# Nanobody mutations at the interface with YybR

The target was YybR, a putative bacterial HTH-type transcriptional regulator.

Target sequence: MNNESIQRKSNIADTPYVYTLSILGGKWKMIILYLLYGHKVVRYNELKRLIGTITYKTLSIQLKELEKDGLVTRKEYPQVPPKVEYSLSEKGRSLIPIMGAMCIWGQEHR

Starting nanobody, numbered sequentially along the chain: QVQLVESGGGLVQVGGSLRLSCVVSGSIFPGVTVGWYRQAPGKRREMVADIYPFGSKDYAGSVKGRFTISRDNAKKTSYLQMNNVKPEDTGVYYCRLDGVPDYWGQGTQVTVSS

Co-folded model of the target and the binder:
């Protein structure tokens, strides 16, 4: 056995498709992005409620990663209780055609 | 590839009703926001109504209570029901589909006569 099998696995990792998965993959990120798109602007606690099964800890981690990757915008209002809103950034909105295609495929095959 | 075709415009008397339709060809309609904008001569194109993928709706204040937006995802069609129309509702009505950039129809003329 030579190293060719290891190198072939590395070749898939260099594709734009796998790059996109590294940004959008996982259980929650595409769900979060679609909710922010579909509701335009969502408060933090409303986003938790809409997803339901996600923990607050996990939601916060996912949102921080999405913000770091430039896909969501966070806006905090100084009030009691604090109001934090999330929305898609312009880069996040560039995913609308992809999210739309996922919805169409899902509608046709479920 | 994505095309939007508005219809249903025309002449309508003050206080009357008109229903606009927007038929979308292409594959993304059910998953994105559909909206209606309008433009009167010499004015900026202004938002009239949006309907989001989950059924939430937004209306401009000037049409709230008089206009109703709806969508039929099976027919890839959005409707704008215009009731109790006023002279300020006169203009070209454009269907808009969310995108990057947004997709726009060619528009349909609505003229409210006194």
């Amino acid at each position: 056995m030579n190293n060719e099998s290891i190198q072939r696995k590395s070749n898939i990792a260099d594709t734009p498709y796998v790059y996109t998965l590294s940004i959008l993959g996982g259980k929650w990120k595409m769900i979060i992005l679609y909710l922010l798109y579909g509701h335009k602007v969502v408060r933090y606690n409303e986003l938790k409620r809409l997803i339901g099964t996600i923990t607050y800890k996990t939601l916060s981690i996912q949102l921080k990663e999405l913000e770091k990757d430039g896909l969501v915008t966070r806006k905090e209002y100084p009030q009691v209780p604090p109001k934090v809103e999330y929305s898609l950034s312009e880069k996040g909105r560039s995913l609308i055609p992809i999210m739309g295609a996922m919805c169409i495929w899902g509608q046709e095959h479920r | 590839q994505v095309q939007l075709v508005e219809s249903g415009g025309g002449l309508v008397q003050v206080g009357g009703s008109l229903r606009l339709s927007c038929v979308v060809s292409g594959s993304i309609f059910p998953g994105v926001t559909v909206g209606w904008y309008r433009q009167a001569p010499g004015k900026r194109r202004e938002m009239v109504a949006d309907i989001y993928p989950f059924g939430s709706k937004d209306y401009a204040g000037s049409v709230k209570g008089r206009f109703t937006i709806s969508r039929d995802n099976a027919k890839k069609t959005s409707y704008l029901q215009m009731n109790n129309v006023k002279p300020e509702d006169t203009g070209v009505y454009y269907c808009r589909l969310d995108g990057v950039p947004d997709y726009w129809g060619q528009g349909t003329q609505v003229t409210v006569s006194s």

All structures and binding effects described here were predicted by computer, not measured in a laboratory.

## CDR1 and its neighbouring loops

The first candidate carried P30R/T33I in CDR1. The binder's P30 had only grazed target Q107, while its T33 lay against target Y37 and made a backbone hydrogen bond to it. Were the binder to take on this pair, the predicted result would be no real change, so the starting design remained the baseline. I33 kept both contacts, which suggested that the threonine hydroxyl was dispensable here. The new arginine sat near target R110, a like charge.

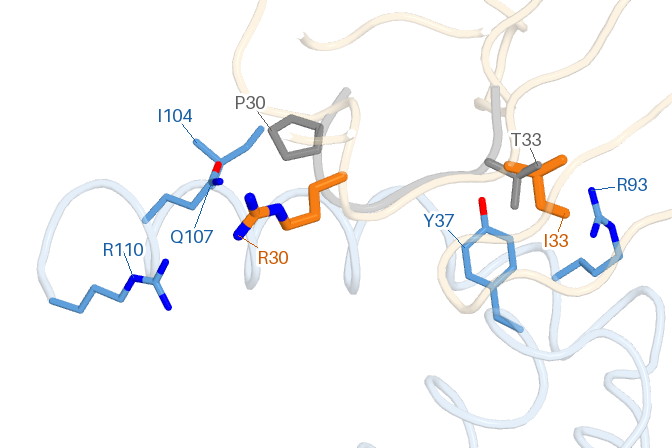
P30R/T33I near target Y37, Q107 and R110, with old side chains in gray, new ones in orange and target residues in blue. Throughout, dashed lines are the polar contacts of just the one model drawn; the text follows the consensus of the predictions, so the two can differ.

Next came T33V/F54D, which changed the same threonine along with the CDR2 phenylalanine that rested on target Y34, L35, G38 and H39. Against the target, the pair made for a far worse binder in the prediction. No reliable pose emerged. Since isoleucine had been tolerated at binder position 33, suspicion fell on replacing a large nonpolar ring with a small, charged aspartate, though the pair could not prove it.

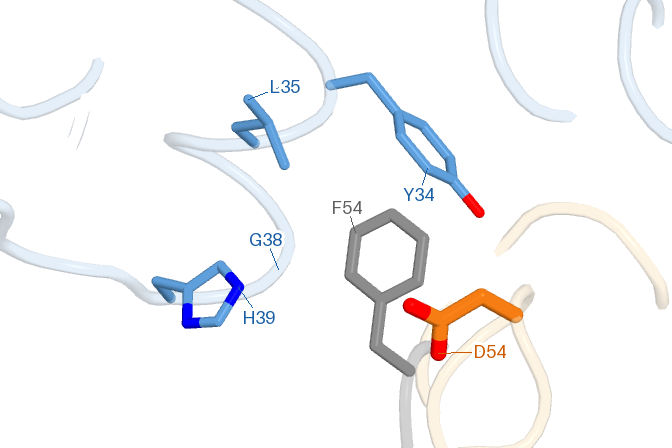
F54D beside target Y34, L35, G38 and H39.

Y52V/D98S altered two loops. The binder's Y52 had leaned on target K40, and its D98, in CDR3, had formed a hydrogen bond with target Y37 and a salt bridge with target R93. For this variant, predicted affinity declined, and its placement on the target was uncertain. Valine lacks tyrosine's reach and serine lacks aspartate's charge, so either could have been responsible.

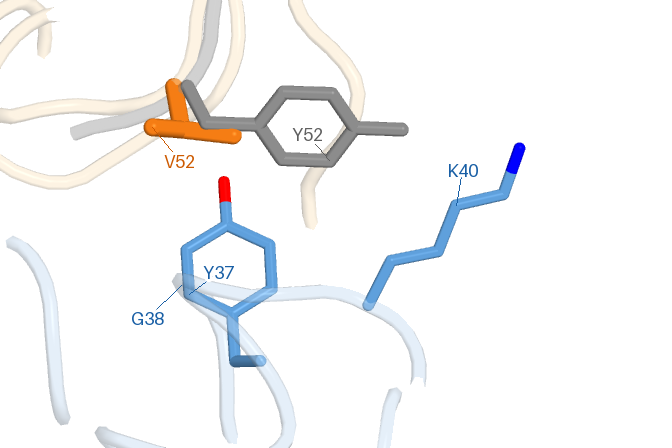
Y52V, with the variant laid onto the earlier design's pose, near target Y37, G38 and K40.

## CDR3 and the tip of CDR2

G99Y put a ring on a CDR3 glycine that had no consistent contact with the target. The upshot was a variant predicted to bind about the same. The tyrosine lay on target I96 and P97 and hydrogen-bonded to the latter's backbone. However, the binder's D98 traded its hydrogen bond to target Y37 for a backbone one, and its R96 came near the like-charged target R93. Gains and costs may have cancelled.

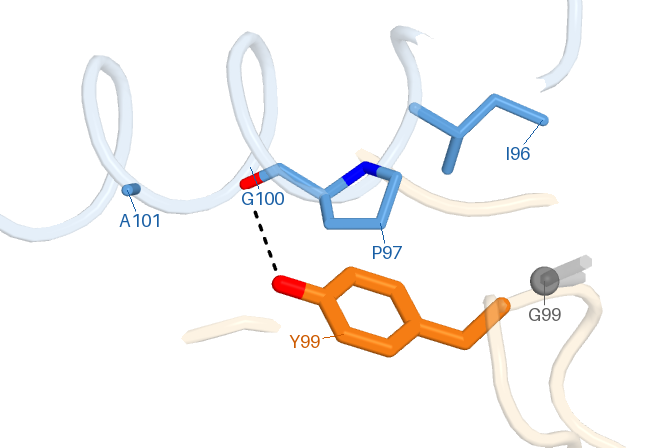
G99Y near target I96, P97, G100 and A101.

F54S changed only the phenylalanine covering target Y34, L35, G38 and H39. Set against the baseline, this variant was modelled as a far weaker binder. It again lacked a dependable pose. Serine is uncharged, so the simplest explanation for both substitutions here was the loss of the ring's broad nonpolar surface.

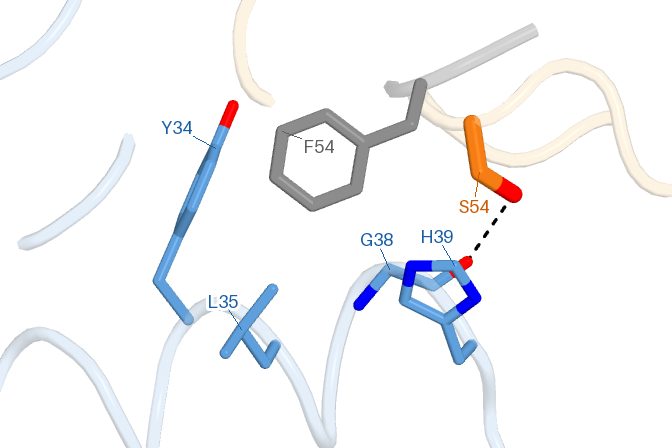
F54S beside target Y34, L35, G38 and H39.

G99I returned to the uninvolved CDR3 glycine. With it, the binder was expected to grip the target about as well as before. The isoleucine reached target G100 and I104. Two different side chains had now added contacts here without benefit, suggesting that this position had room but contributed little.

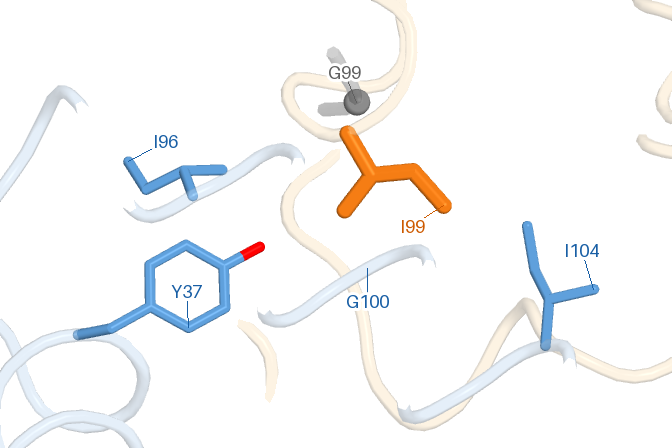
G99I, with the old binder laid onto the new pose, near target Y37, I96, G100 and I104.

## The helix bearing I104 and the loop bearing K40

I28L reshaped a CDR1 side chain that touched target I104. Were the binder to take it on, the predicted result would be an improvement in binding, and this candidate became the baseline. The leucine touched target G100 as well as I104, and the binder's S27 also settled against I104. Glycine leaves a flat spot on a helix, and leucine, branching farther from the backbone than isoleucine, may have covered it better in this setting.

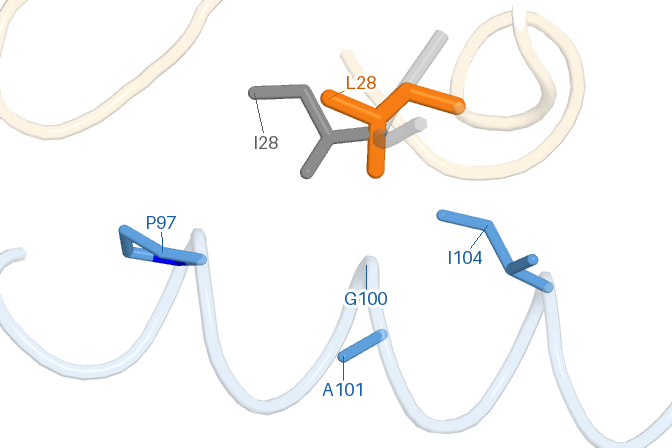
I28L near target P97, G100, A101 and I104.

Y52L/D58R changed two CDR2 residues that met target K40, the tyrosine by packing and the aspartate through a salt bridge. Against the target, the pair made for a worse binder in the calculation. No convincing pose was found. Arginine would put a positive charge beside the lysine, a plausible penalty, but the tyrosine's removal could also have mattered.

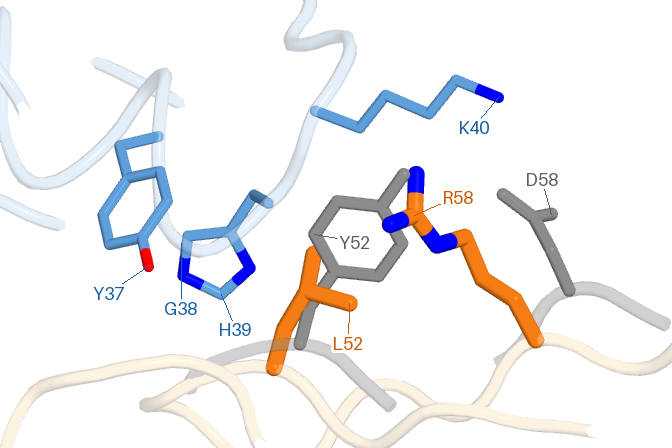
Y52L/D58R near target Y37, G38, H39 and K40.

In G31Y/V100S, the binder's G31 had just brushed target Y34, Y37 and C103, while its V100 had rested on target S94 and P97. For this variant, predicted affinity improved greatly, making it the new baseline. The binder's Y31 packed against target C103 and I104, with a hydrogen bond to target Q107 and a backbone hydrogen bond to target Y34. Its S100 kept only the contact with target P97. The ring seemed to fill a vacant space, although this candidate alone could not apportion the gain.

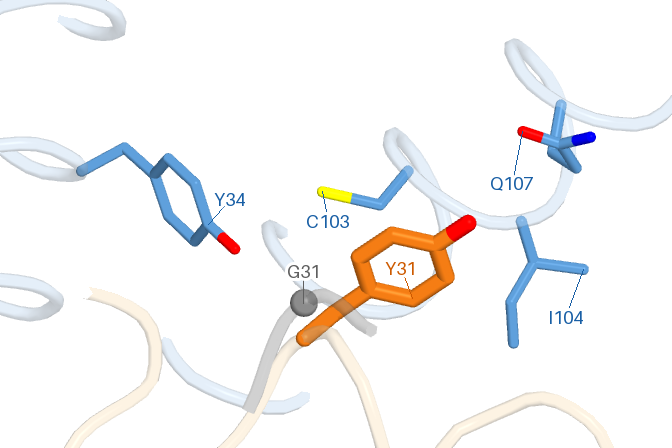
G31Y near target Y34, C103, I104 and Q107.

## CDR1 and the flanking positions

L28I/G99F restored isoleucine where leucine had covered target G100 and I104, and placed a ring on the idle CDR3 glycine. This combination turned out to bind worse in the prediction. The binder's I28 kept both contacts and its F99 reached target P97. Elsewhere, it lost the packing of S27 on target I104 and of V32 on target Y37, plus the backbone hydrogen bond from Y31 to target Y34. CDR1 may have shifted, but neither mutation could be singled out.

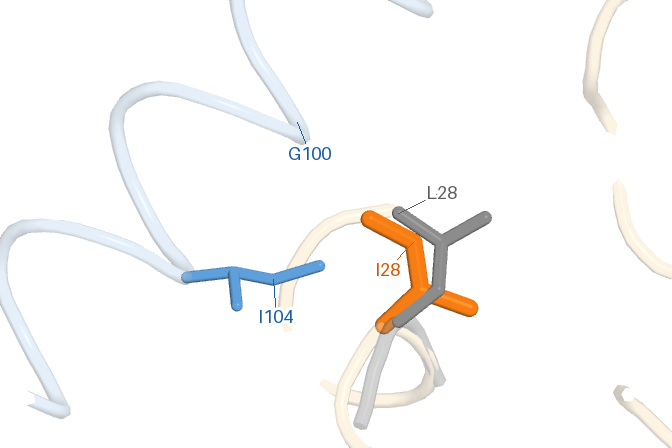
L28I beside target G100 and I104.

L28I/S56T paired the same reversion with a change to a CDR2 serine that hydrogen-bonded to the backbone of target H39. Set against the baseline, this variant was a stronger binder in the model, and it was carried forward. Both positions kept their contacts, while the binder's R96 approached the like-charged target R93. Binder S27's packing and Y31's backbone hydrogen bond disappeared again, so those losses alone could hardly explain the previous result. The contacts did not account for this gain, and isoleucine's value at position 28 may have depended on its surroundings.

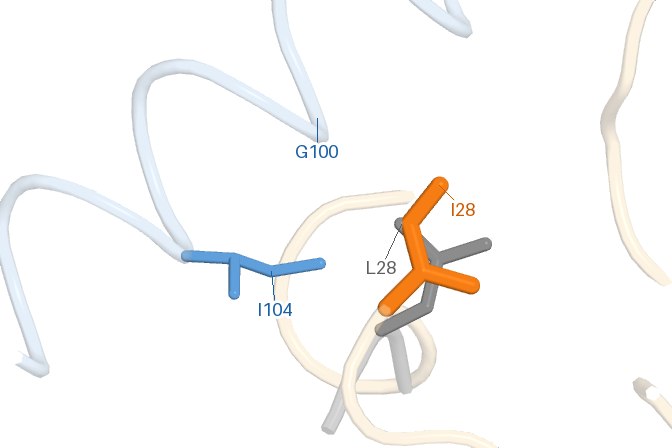
L28I, from the L28I/S56T candidate, beside target G100 and I104.

Y31K replaced the ring that now rested on target C103 and I104. With it, the binder was predicted to grip the target far worse. The lysine only skimmed target Y34, Y37 and C103. Although binder T56 gained contact with target K40, binder I28 left target G100 and binder V32 left target Y37. A flexible, charged chain apparently could neither replace the ring nor hold its neighbours in place.

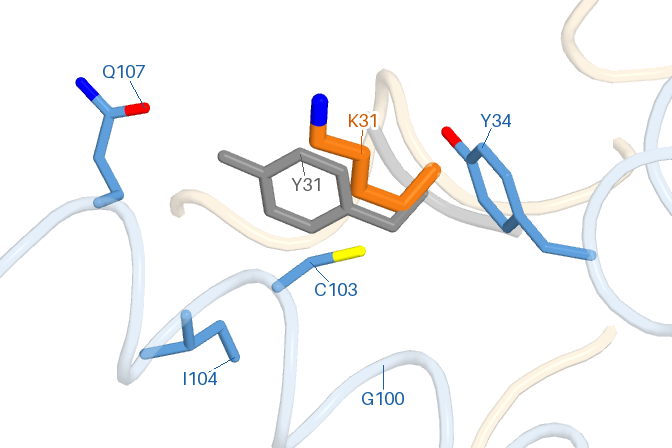
Y31K near target Y34, G100, C103, I104 and Q107.

## The span between target Y34 and E108

T56V removed the hydroxyl from the binder residue that hydrogen-bonded to the backbone of target H39. Were the binder to take it on, the expected result would be essentially no change, so threonine stayed. Valine packed on target H39 and K40, and binder Y31 regained its backbone hydrogen bond to target Y34. These contacts may have compensated for the missing bond.

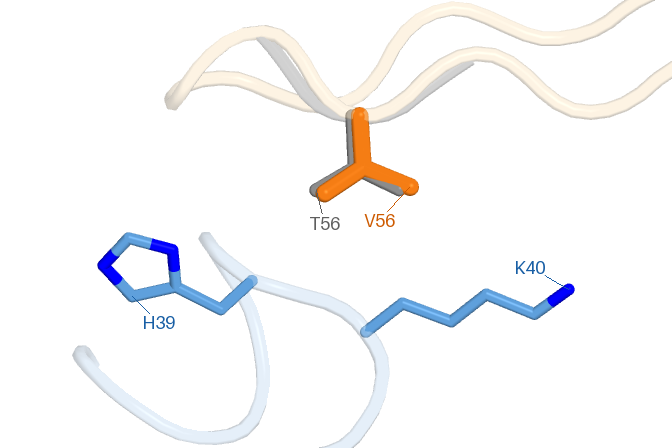
T56V beside target H39 and K40.

T33Y/P53M enlarged two binder residues. T33 had made hydrogen bonds to target Y37, one involving backbone, and P53 had nestled against target Y37 and G38. Against the target, the pair made for a far worse predicted binder. The new tyrosine touched target Y37 without either bond, while the methionine met target Y34 and formed a backbone-to-backbone hydrogen bond with target G38. Binder I28 moved from target G100 and I104 to Q107, binder F29 reached target G100, and binder Y31 lost target C103. Extra bulk, or the loss of proline's rigidity, probably displaced CDR1.

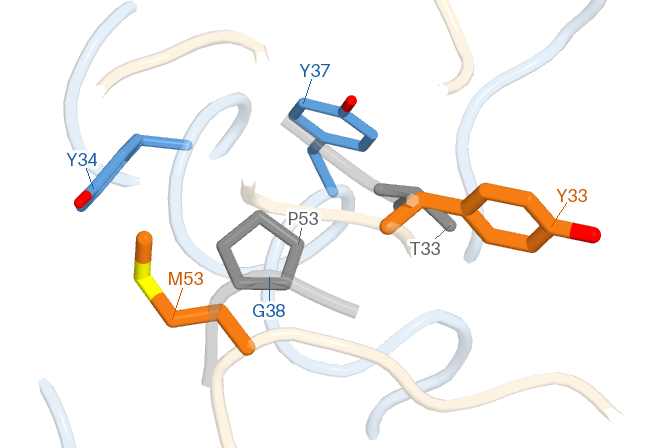
T33Y/P53M near target Y34, Y37 and G38.

S27R lengthened a CDR1 residue that had only glancing contact with target I104. For this variant, computed affinity held steady, and the baseline was kept. Arginine packed on target I104 and formed a salt bridge with target E108. Such bridges often add little when water competes for both charges, which may have applied here.

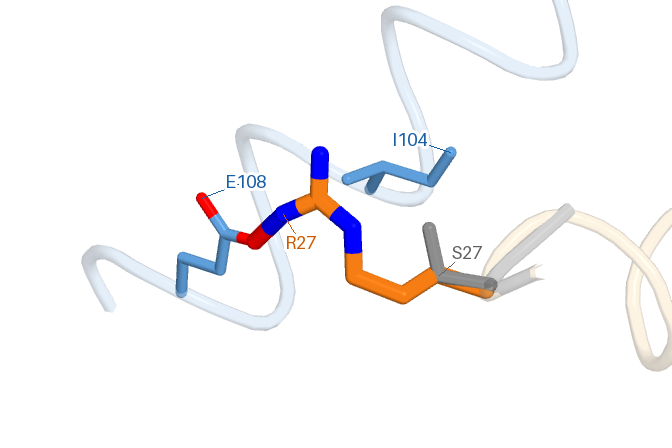
S27R beside target I104 and E108.

Y31S shrank the binder's ring on target C103 and I104 to a small polar side chain. This variant came out as binding far worse in the prediction. Serine touched only target C103, while binder I28 lost target G100, and binder V32 and D98 lost their packing on target Y37. Like the lysine result, this suggested that the ring both covered the helix and steadied the surrounding contacts.

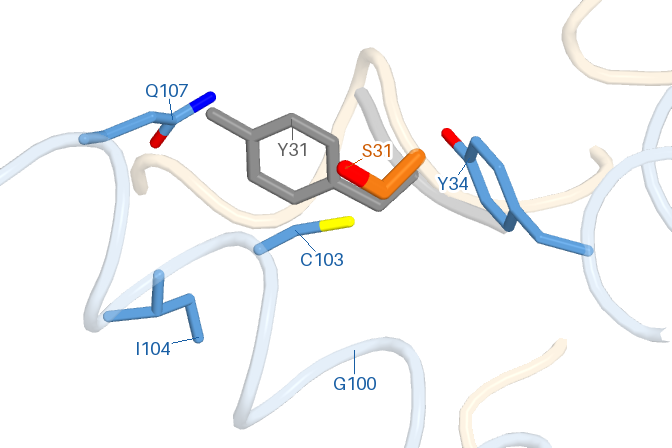
Y31S near target Y34, G100, C103, I104 and Q107.

## The whole interface

The best design was the L28I/S56T candidate, which differed from the start by G31Y/S56T/V100S. It was predicted to bind far better than the starting nanobody, with a confidently modelled interface.

Final sequence: QVQLVESGGGLVQVGGSLRLSCVVSGSIFPYVTVGWYRQAPGKRREMVADIYPFGTKDYAGSVKGRFTISRDNAKKTSYLQMNNVKPEDTGVYYCRLDGSPDYWGQGTQVTVSS

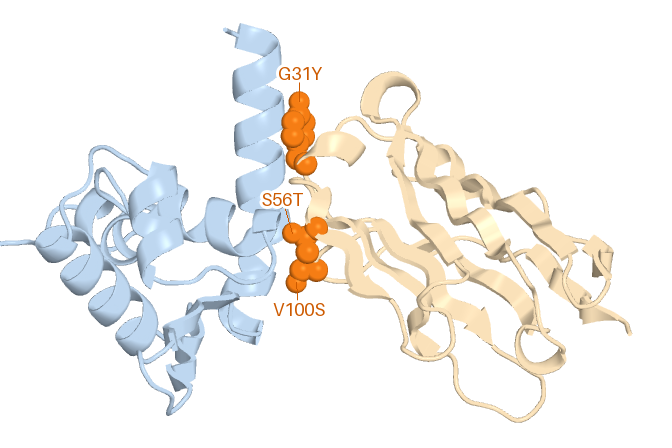
The final complex, with the target in pale blue, the binder in pale orange and side chains differing from the start as orange spheres.

The predictions favored two aromatic anchors on the binder: Y31 against target C103 and I104, and F54 across target Y34, L35, G38 and H39. Small polar or charged replacements at either were very costly. They also favored a branched nonpolar residue at binder position 28 over target G100 and I104, with no consistent preference between leucine and isoleucine.

Around target Y37, the favored arrangement was compact, using binder V32, T33 and P53, and enlarging the last two together was best avoided. Binder D58 and D98 supplied negative partners for target K40 and R93, with binder Y52 also resting on K40. Keeping those three looked prudent, although they were only changed in pairs. Binder position 56 accepted threonine or valine, while extra contacts from positions 27 and 99 brought no predicted gain.